# Designing a helical minibinder against a CBS domain-containing protein

A tryptophan on a helix, with a phenylalanine in the following loop, marks the binding site on the target, a CBS domain-containing protein from Actinomycetota. All structures and binding effects described here are computed, and none has been measured.

Target sequence: MFVQDIMVSDLVTIGPSASIADAAAVMLQKGTTSLFVTHSDKLLGIITDSDILYSVVAQGFAPTEHQIWEFMDFNPPIANPGMDILALISLMDRYRLTKLPVIEEGKLIGTVTLADIAAKLDLM

Starting binder: KKKKKKKLKKPKTIAERRKELKEIIEEIIELFDESDETGEDYSEELKELMEWAQEDAKKLKEIAKKEKKKKKKQ

Folding the sequences together gives this model.
């Protein structure tokens, strides 16, 4: 079983120059705790609810006055379509992430989540 | 985009790291746009810029943690 067998193409993304307040609003609207930060179809990084809480709000920064690029993670782990599921699980565990971008030929083409893996295993 | 890191350095300020990070992001976006326009592969340069940006981002976040040595009256 490979990442391509379980990945989804429904991407929740945001631009690097959007405000931190915009990032939080998108997370709320989409029911997600992380967003892929993109320029066109290229991945720049990831921003999480933890980033907003601990690096922005807890530090006294105004979410409306700061942009996503100031706080995002620039070098997140990535998956590729041919990655084995066991390797994917190990990568998620190592970085303590439940959602990874799927990159092919430098382009963000999908998302893979631990929930997607679990759903596929339940069908067995 | 001939950027050189100085070997001699004093501690960078928050403002200096934010400015550097913004410049790195602008360069990354420029390479993305050039790749889309020309088809050129900038994968190695982009990897180096992303790592550099991540270092600046980590340093900015470390400032939020340094108050742990805050002395309280003994």
């Amino acid at each position: 079983m490979f990442v391509q067998d379980i990945m989804v193409s429904d991407l929740v993304t945001i631009g690097p120059s959007a405000s931190i307040a915009d990032a939080a609003a998108v997370m709320l609207q989409k029911g997600t705790t992380s967003l892929f930060v993109t320029h066109s179809d290229k991945l720049l990084g990831i921003i999480t609810d933890s980033d907003i809480l601990y690096s922005v709000v807890a530090q006294g920064f105004a979410p409306t006055e700061h942009q996503i690029w100031e706080f995002m993670d620039f070098n997140p782990p990535i998956a590729n379509p041919g990655m084995d599921i066991l390797a994917l699980i190990s990568l998620m565990d190592r970085y303590r992430l439940t959602k990874l971008p799927v990159i092919e030929e430098g382009k963000l083409i999908g998302t893979v989540t631990l929930a997607d893996i679990a759903a596929k295993l339940d069908l067995m | 985009k001939k950027k050189k890191k100085k070997k001699l350095k004093k501690p960078k300020t928050i403002a200096e790291r934010r400015k550097e990070l913004k410049e790195i992001i602008e360069e990354i976006i420029e390479l993305f746009d050039e790749s889309d326009e020309t088809g050129e592969d900038y994968s190695e340069e982009l990897k180096e810029l992303m790592e550099w940006a991540q270092e600046d981002a980590k340093k900015l976040k470390e400032i939020a943690k340094k108050e742990k040595k805050k002395k309280k009256k003994q």

The binder's first helix lays Leu21 and Ile25 against target Trp69 and Phe74, while its second brings Ala53, Gln54 and Ala57 to Phe74. Every replacement is made in the binder, starting from the current lead, the best design so far.

## Phenylalanine 32 to isoleucine

This variant ranks higher and becomes the current lead. Isoleucine keeps the ring's packing on target His39 and Lys42 but gives up Leu43 and Leu44, while binder Ile25 gains target Pro16. The smaller side chain may let the helix settle more comfortably.

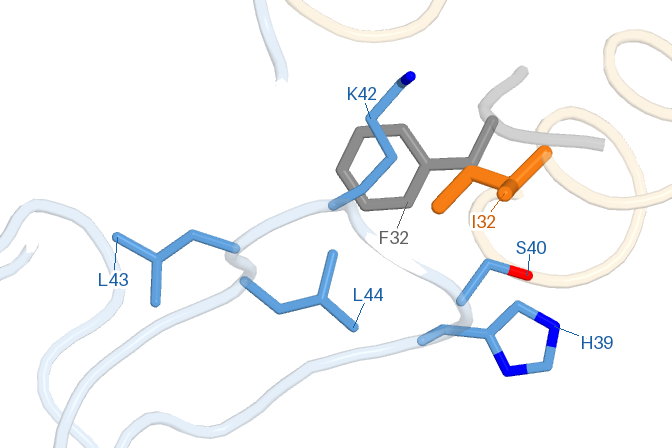
Phenylalanine 32 to isoleucine near target His39, Lys42 and Leu44, with the old side chain gray, the new one orange and target residues blue. The close-ups each come from a single predicted structure, whose polar contacts are dashed; the text goes by what most predictions agree on, which may be fewer bonds.

## Isoleucine 28 to leucine, alanine 64 to tyrosine

The pair is predicted to be advantageous, and both are carried forward. Where alanine made no steady contact, Tyr64 packs on target Phe61 and Phe71 and hydrogen-bonds to Glu70. Leu28 has no lasting target partner, so tyrosine is the likelier contributor, though neither is tested alone.

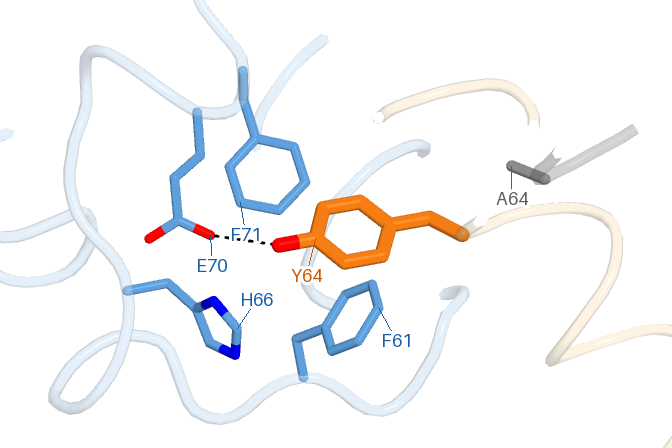
Alanine 64 to tyrosine, with target Phe61, Glu70 and Phe71.

## Arginine 18 to glutamine, glutamine 54 to asparagine, leucine 60 to arginine, lysine 68 to glutamate

Predicted affinity falls. Gln18 hydrogen-bonds to target Glu70 but cannot keep arginine's salt bridge. Arg60 gains a bond to the Glu70 backbone, yet binder Lys61 loses target Phe71 and Tyr64 loses its hydrogen bond, which may outweigh that addition.

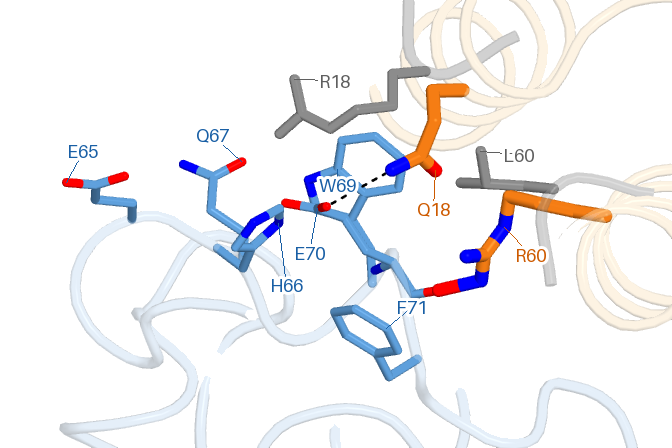
Arginine 18 to glutamine and leucine 60 to arginine, with target Gln67, Trp69 and Glu70.

## Methionine 50 to tryptophan, lysine 68 to glutamine

The variant is a poorer predicted binder. Trp50 retains methionine's packing on target Leu44 and Phe74, adding Leu43 and a bond to the Phe74 backbone. Gln68 adds target Phe61. These richer contacts leave the decline unexplained.

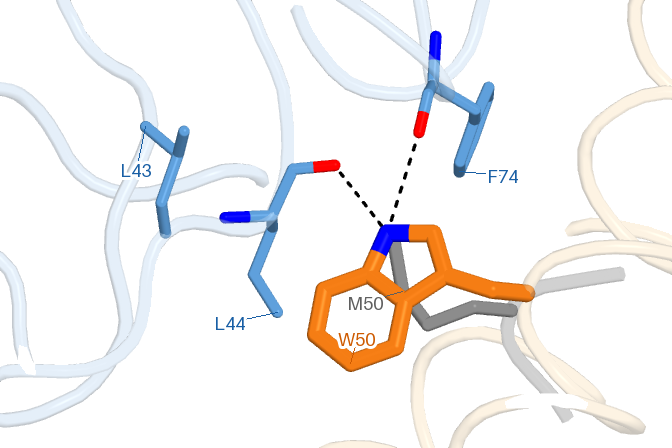
Methionine 50 to tryptophan, with target Leu43, Leu44 and Phe74.

## Methionine 50 to histidine, leucine 60 to arginine

A large predicted loss follows, and the binder cannot be placed reliably. An earlier variant kept its pose with Arg60, so suspicion falls on the polar histidine, which replaces a methionine lying against hydrophobic target Leu44 and Phe74.

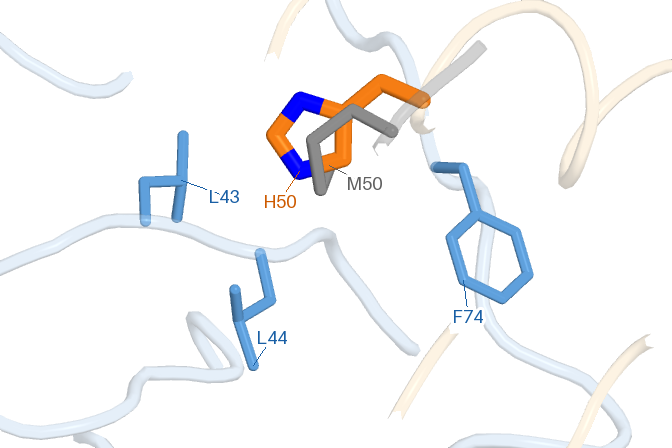
Methionine 50 to histidine, with target Leu43, Leu44 and Phe74.

## Aspartate 36 to asparagine, methionine 50 to proline, glutamine 54 to histidine, leucine 60 to glutamate

This set is predicted to be severely damaging, leaving the binding geometry uncertain. Asn36 would remove a negative charge near target Asp41, but Glu60 would add one beside target Glu70. Proline may also disrupt the binder's second helix.

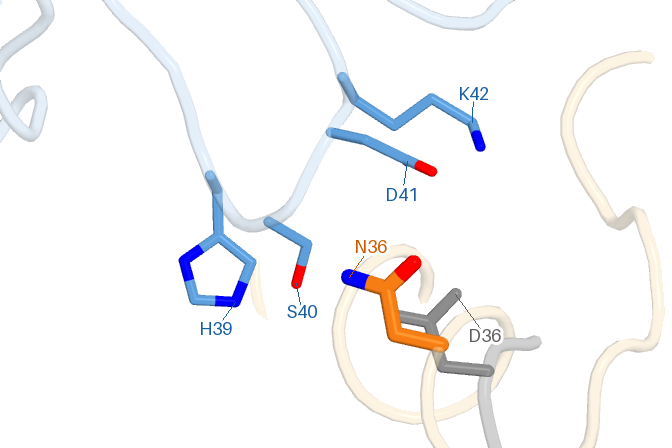
Aspartate 36 to asparagine near target Ser40 and Asp41, with the variant laid onto the earlier design's pose.

## Leucine 21 to methionine, lysine 68 to histidine

The variant ranks lower. Met21 reaches target Phe74 as well as Trp69, and His68 adds hydrogen bonds to target Gln59. Binder Arg18 loses target Gln67 and Met50 loses Phe74, but the contacts offer no clear cause.

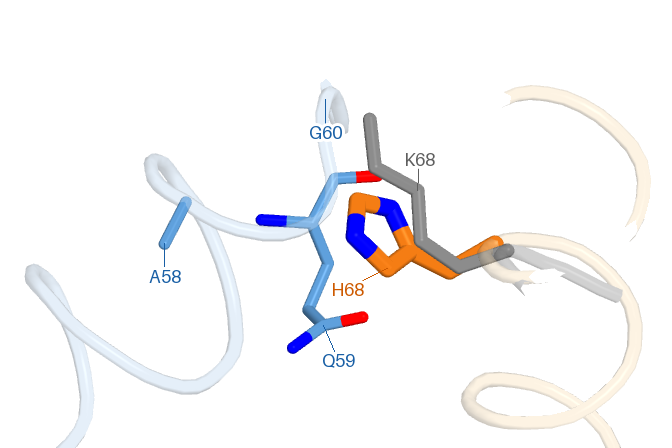
Lysine 68 to histidine, with target Ala58, Gln59 and Gly60.

## Glutamine 54 to glutamate, alanine 57 to glycine, lysine 61 to tryptophan, tyrosine 64 to phenylalanine

Predicted affinity falls sharply. Glu54 gains a bond to target Asn75, but Gly57 leaves Phe74. Trp61 abandons lysine's bonds to the backbone of target Phe71 and Met72 for packing on Ser55 and Gln59, and Phe64 loses target Glu70 and Phe71. Together these changes probably loosen the second helix's hold.

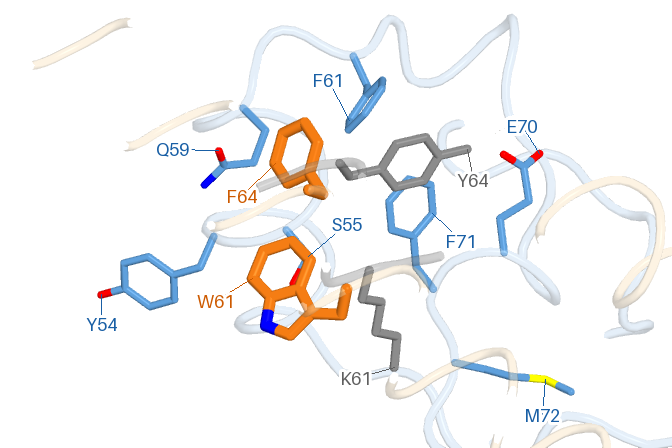
Tyrosine 64 to phenylalanine and lysine 61 to tryptophan, with target Gln59, Phe61, Glu70 and Phe71.

## Isoleucine 25 to leucine, isoleucine 32 to phenylalanine, methionine 50 to arginine, tyrosine 64 to alanine

The result is a predicted loss. Leu25 adds target Leu44, while Arg50 trades hydrophobic packing for bonds to the backbone of target Leu43, Leu44 and Phe74. These apparently cannot offset reverting positions 32 and 64, where alanine touches only target Gln59.

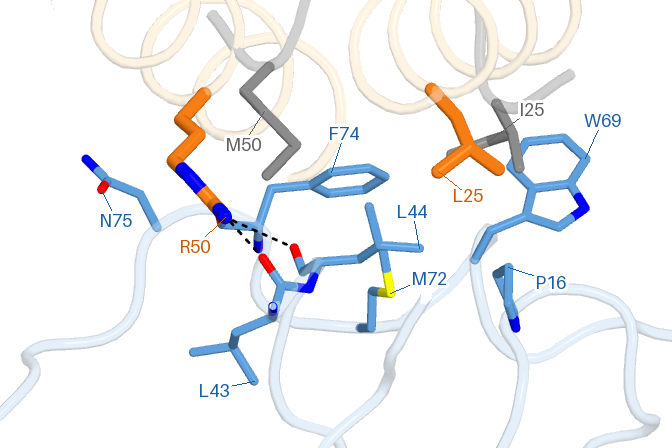
Isoleucine 25 to leucine and methionine 50 to arginine, with target Pro16, Leu44, Trp69 and Phe74.

## Alanine 53 to phenylalanine, tyrosine 64 to phenylalanine

This variant ranks far lower and yields no dependable model of the complex. Phe64 lacks the hydroxyl that bonded to target Glu70, and a ring at 53 may crowd target Phe74, against which alanine fitted.

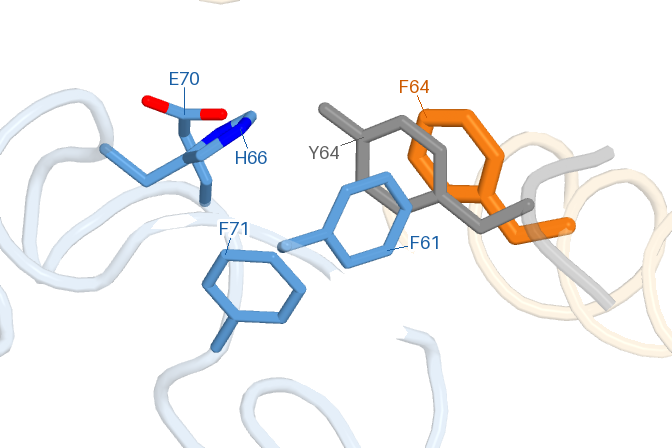
Tyrosine 64 to phenylalanine, with target Phe61, Glu70 and Phe71.

## Lysine 22 to asparagine

The replacement is predicted to be tolerated, with no clear change, and is not retained. Both side chains rest on target Trp69, suggesting that this contact does not need a positive charge.

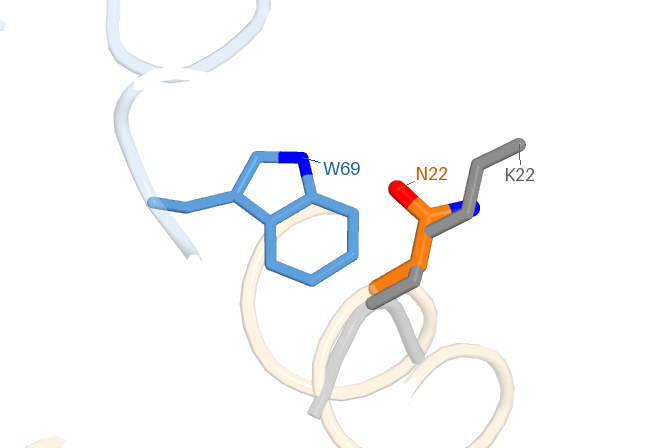
Lysine 22 to asparagine, with target Trp69.

## Lysine 22 to methionine, isoleucine 29 to threonine, isoleucine 32 to tyrosine, aspartate 33 to glutamate

The combination is a much poorer predicted binder. Met22 and Thr29 keep their predecessors' partners. Tyr32 bonds to the target Leu43 backbone, but it and Glu33 stop packing on His39, and binder Ile25 loses target Pro16. A bulky ring at 32 may again unsettle the first helix.

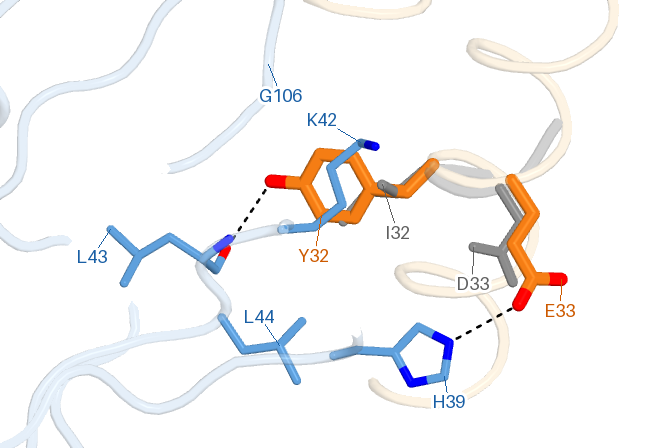
Isoleucine 32 to tyrosine and aspartate 33 to glutamate near target His39, Lys42 and Leu43, with the old binder laid onto the new pose.

## Tyrosine 64 to leucine

Predicted affinity drops. Leucine keeps none of tyrosine's contacts with target Phe61, Phe71 and Glu70, and binder Arg18 and Lys61 also lose hydrogen bonds. This lone replacement isolates tyrosine's value, which probably comes from its reach, ring and hydroxyl.

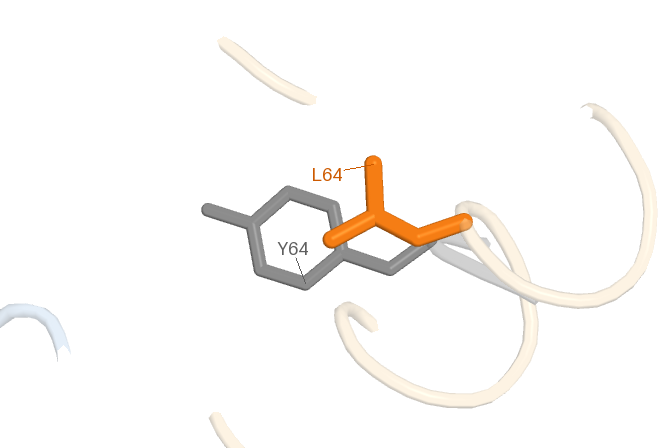
Tyrosine 64 to leucine, with the old binder laid onto the new pose and no target residue near enough to draw.

## Aspartate 33 to asparagine, glutamine 54 to asparagine, alanine 57 to glutamine, leucine 60 to tyrosine

The variant ranks about level with the current lead, which stays. Gln57 adds bonds to the backbone of target Trp69, Glu70 and Met72, and Tyr60 bonds to Glu70. Binder Tyr64, however, loses target Glu70 and Phe71, and Asn54 loses Asn75, so the changes may cancel.

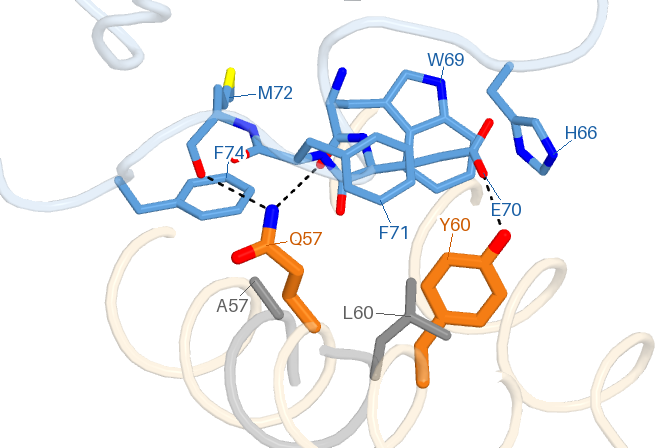
Alanine 57 to glutamine and leucine 60 to tyrosine, with target Trp69, Glu70, Met72 and Phe74.

## Alanine 53 to phenylalanine, tyrosine 64 to methionine

These replacements are predicted to be strongly damaging. Phe53 spreads onto target Trp69 and Met72, but binder Ile25 loses target Phe74, consistent with crowding. Met64 keeps only target Phe61. Because Phe53 never appears alongside Tyr64, its own cost remains uncertain.

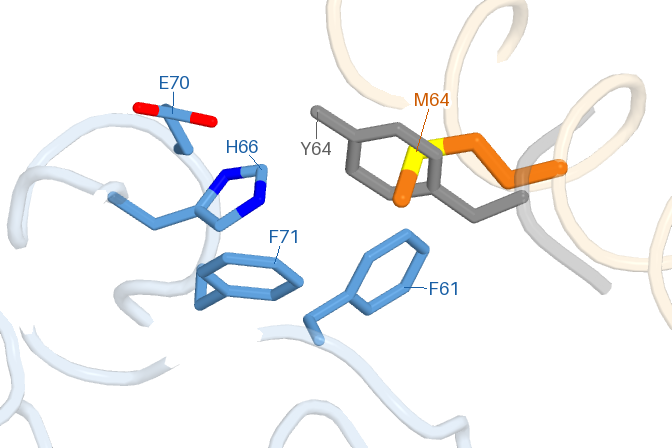
Tyrosine 64 to methionine, with target Phe61, Glu70 and Phe71.

## Alanine 57 to serine, lysine 68 to phenylalanine, lysine 70 to alanine, lysine 73 to asparagine

This set brings a predicted gain and becomes the current lead. Ser57 stays against target Phe74, while Phe68 extends lysine's packing on target Gln59 to Ala58. Binder positions 70 and 73 have no steady target contact before or after. The added nonpolar packing may help, but no single replacement can be credited.

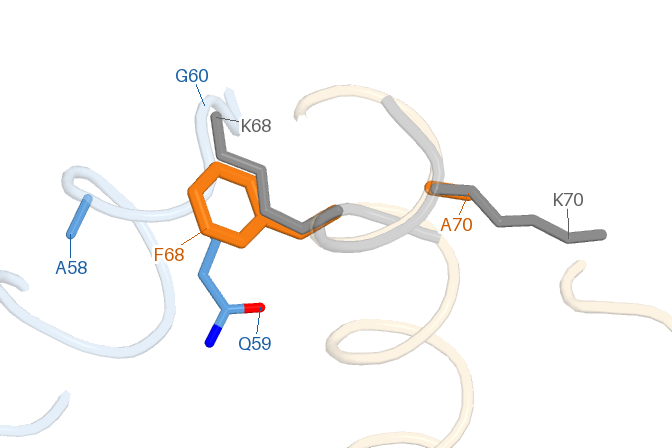
Lysine 68 to phenylalanine and lysine 70 to alanine, with target Ala58 and Gln59.

## Lysine 65 to arginine

Predicted affinity is essentially unchanged, and lysine stays. Either positive side chain only grazes target Gln59, and binder Leu60 loses its packing on target Glu70 without evident cost.

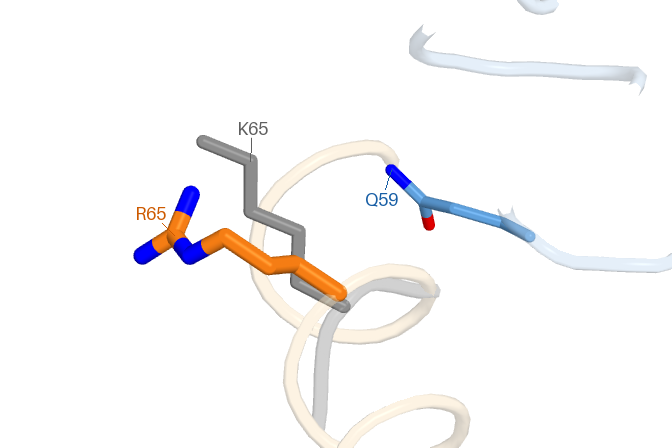
Lysine 65 to arginine, with target Gln59.

## The final design

The best design carries Leu28, Ile32, Ser57, Tyr64, Phe68, Ala70 and Asn73. It ranks far higher than the start, with a confidently predicted interface.

Final binder: KKKKKKKLKKPKTIAERRKELKEIIEELIELIDESDETGEDYSEELKELMEWAQEDSKKLKEIYKKEFKAKKNQ

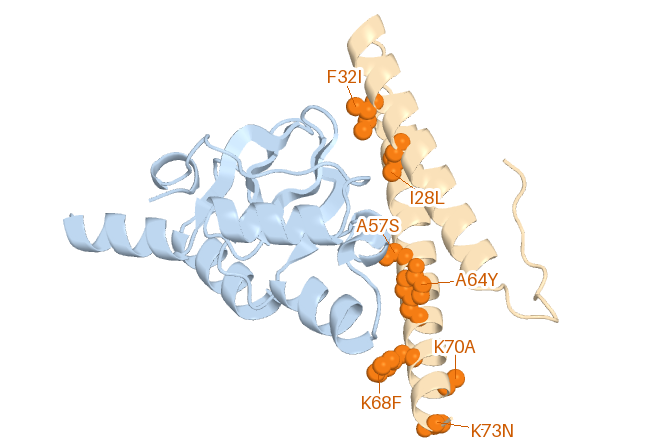
The final complex, with the target pale blue, the binder pale orange and side chains that differ from the start as orange spheres.

## What the target wants

The predictions favor hydrophobic cover for target Trp69 and Phe74 from binder Leu21 and Ile25, with small side chains at 53 and 57, although glutamine at 57 is tolerated in combination. The best-supported choices are isoleucine at 32, against target His39 and Lys42, and tyrosine at 64, bridging target Phe61, Phe71 and Glu70.

Evidence from combined replacements also favors Arg18 pairing with target Glu70, Lys61 bonding to the target backbone, Met50 on target Leu44, and Phe68 on target Ala58 and Gln59. Binder positions 22 and 65 allow some latitude.

The predictions discourage aromatic rings at 32 and giving up Tyr64 and, less certainly, bulk at 53 or replacing Met50. Extra contacts alone are a poor guide, since several variants gain hydrogen bonds and still rank lower.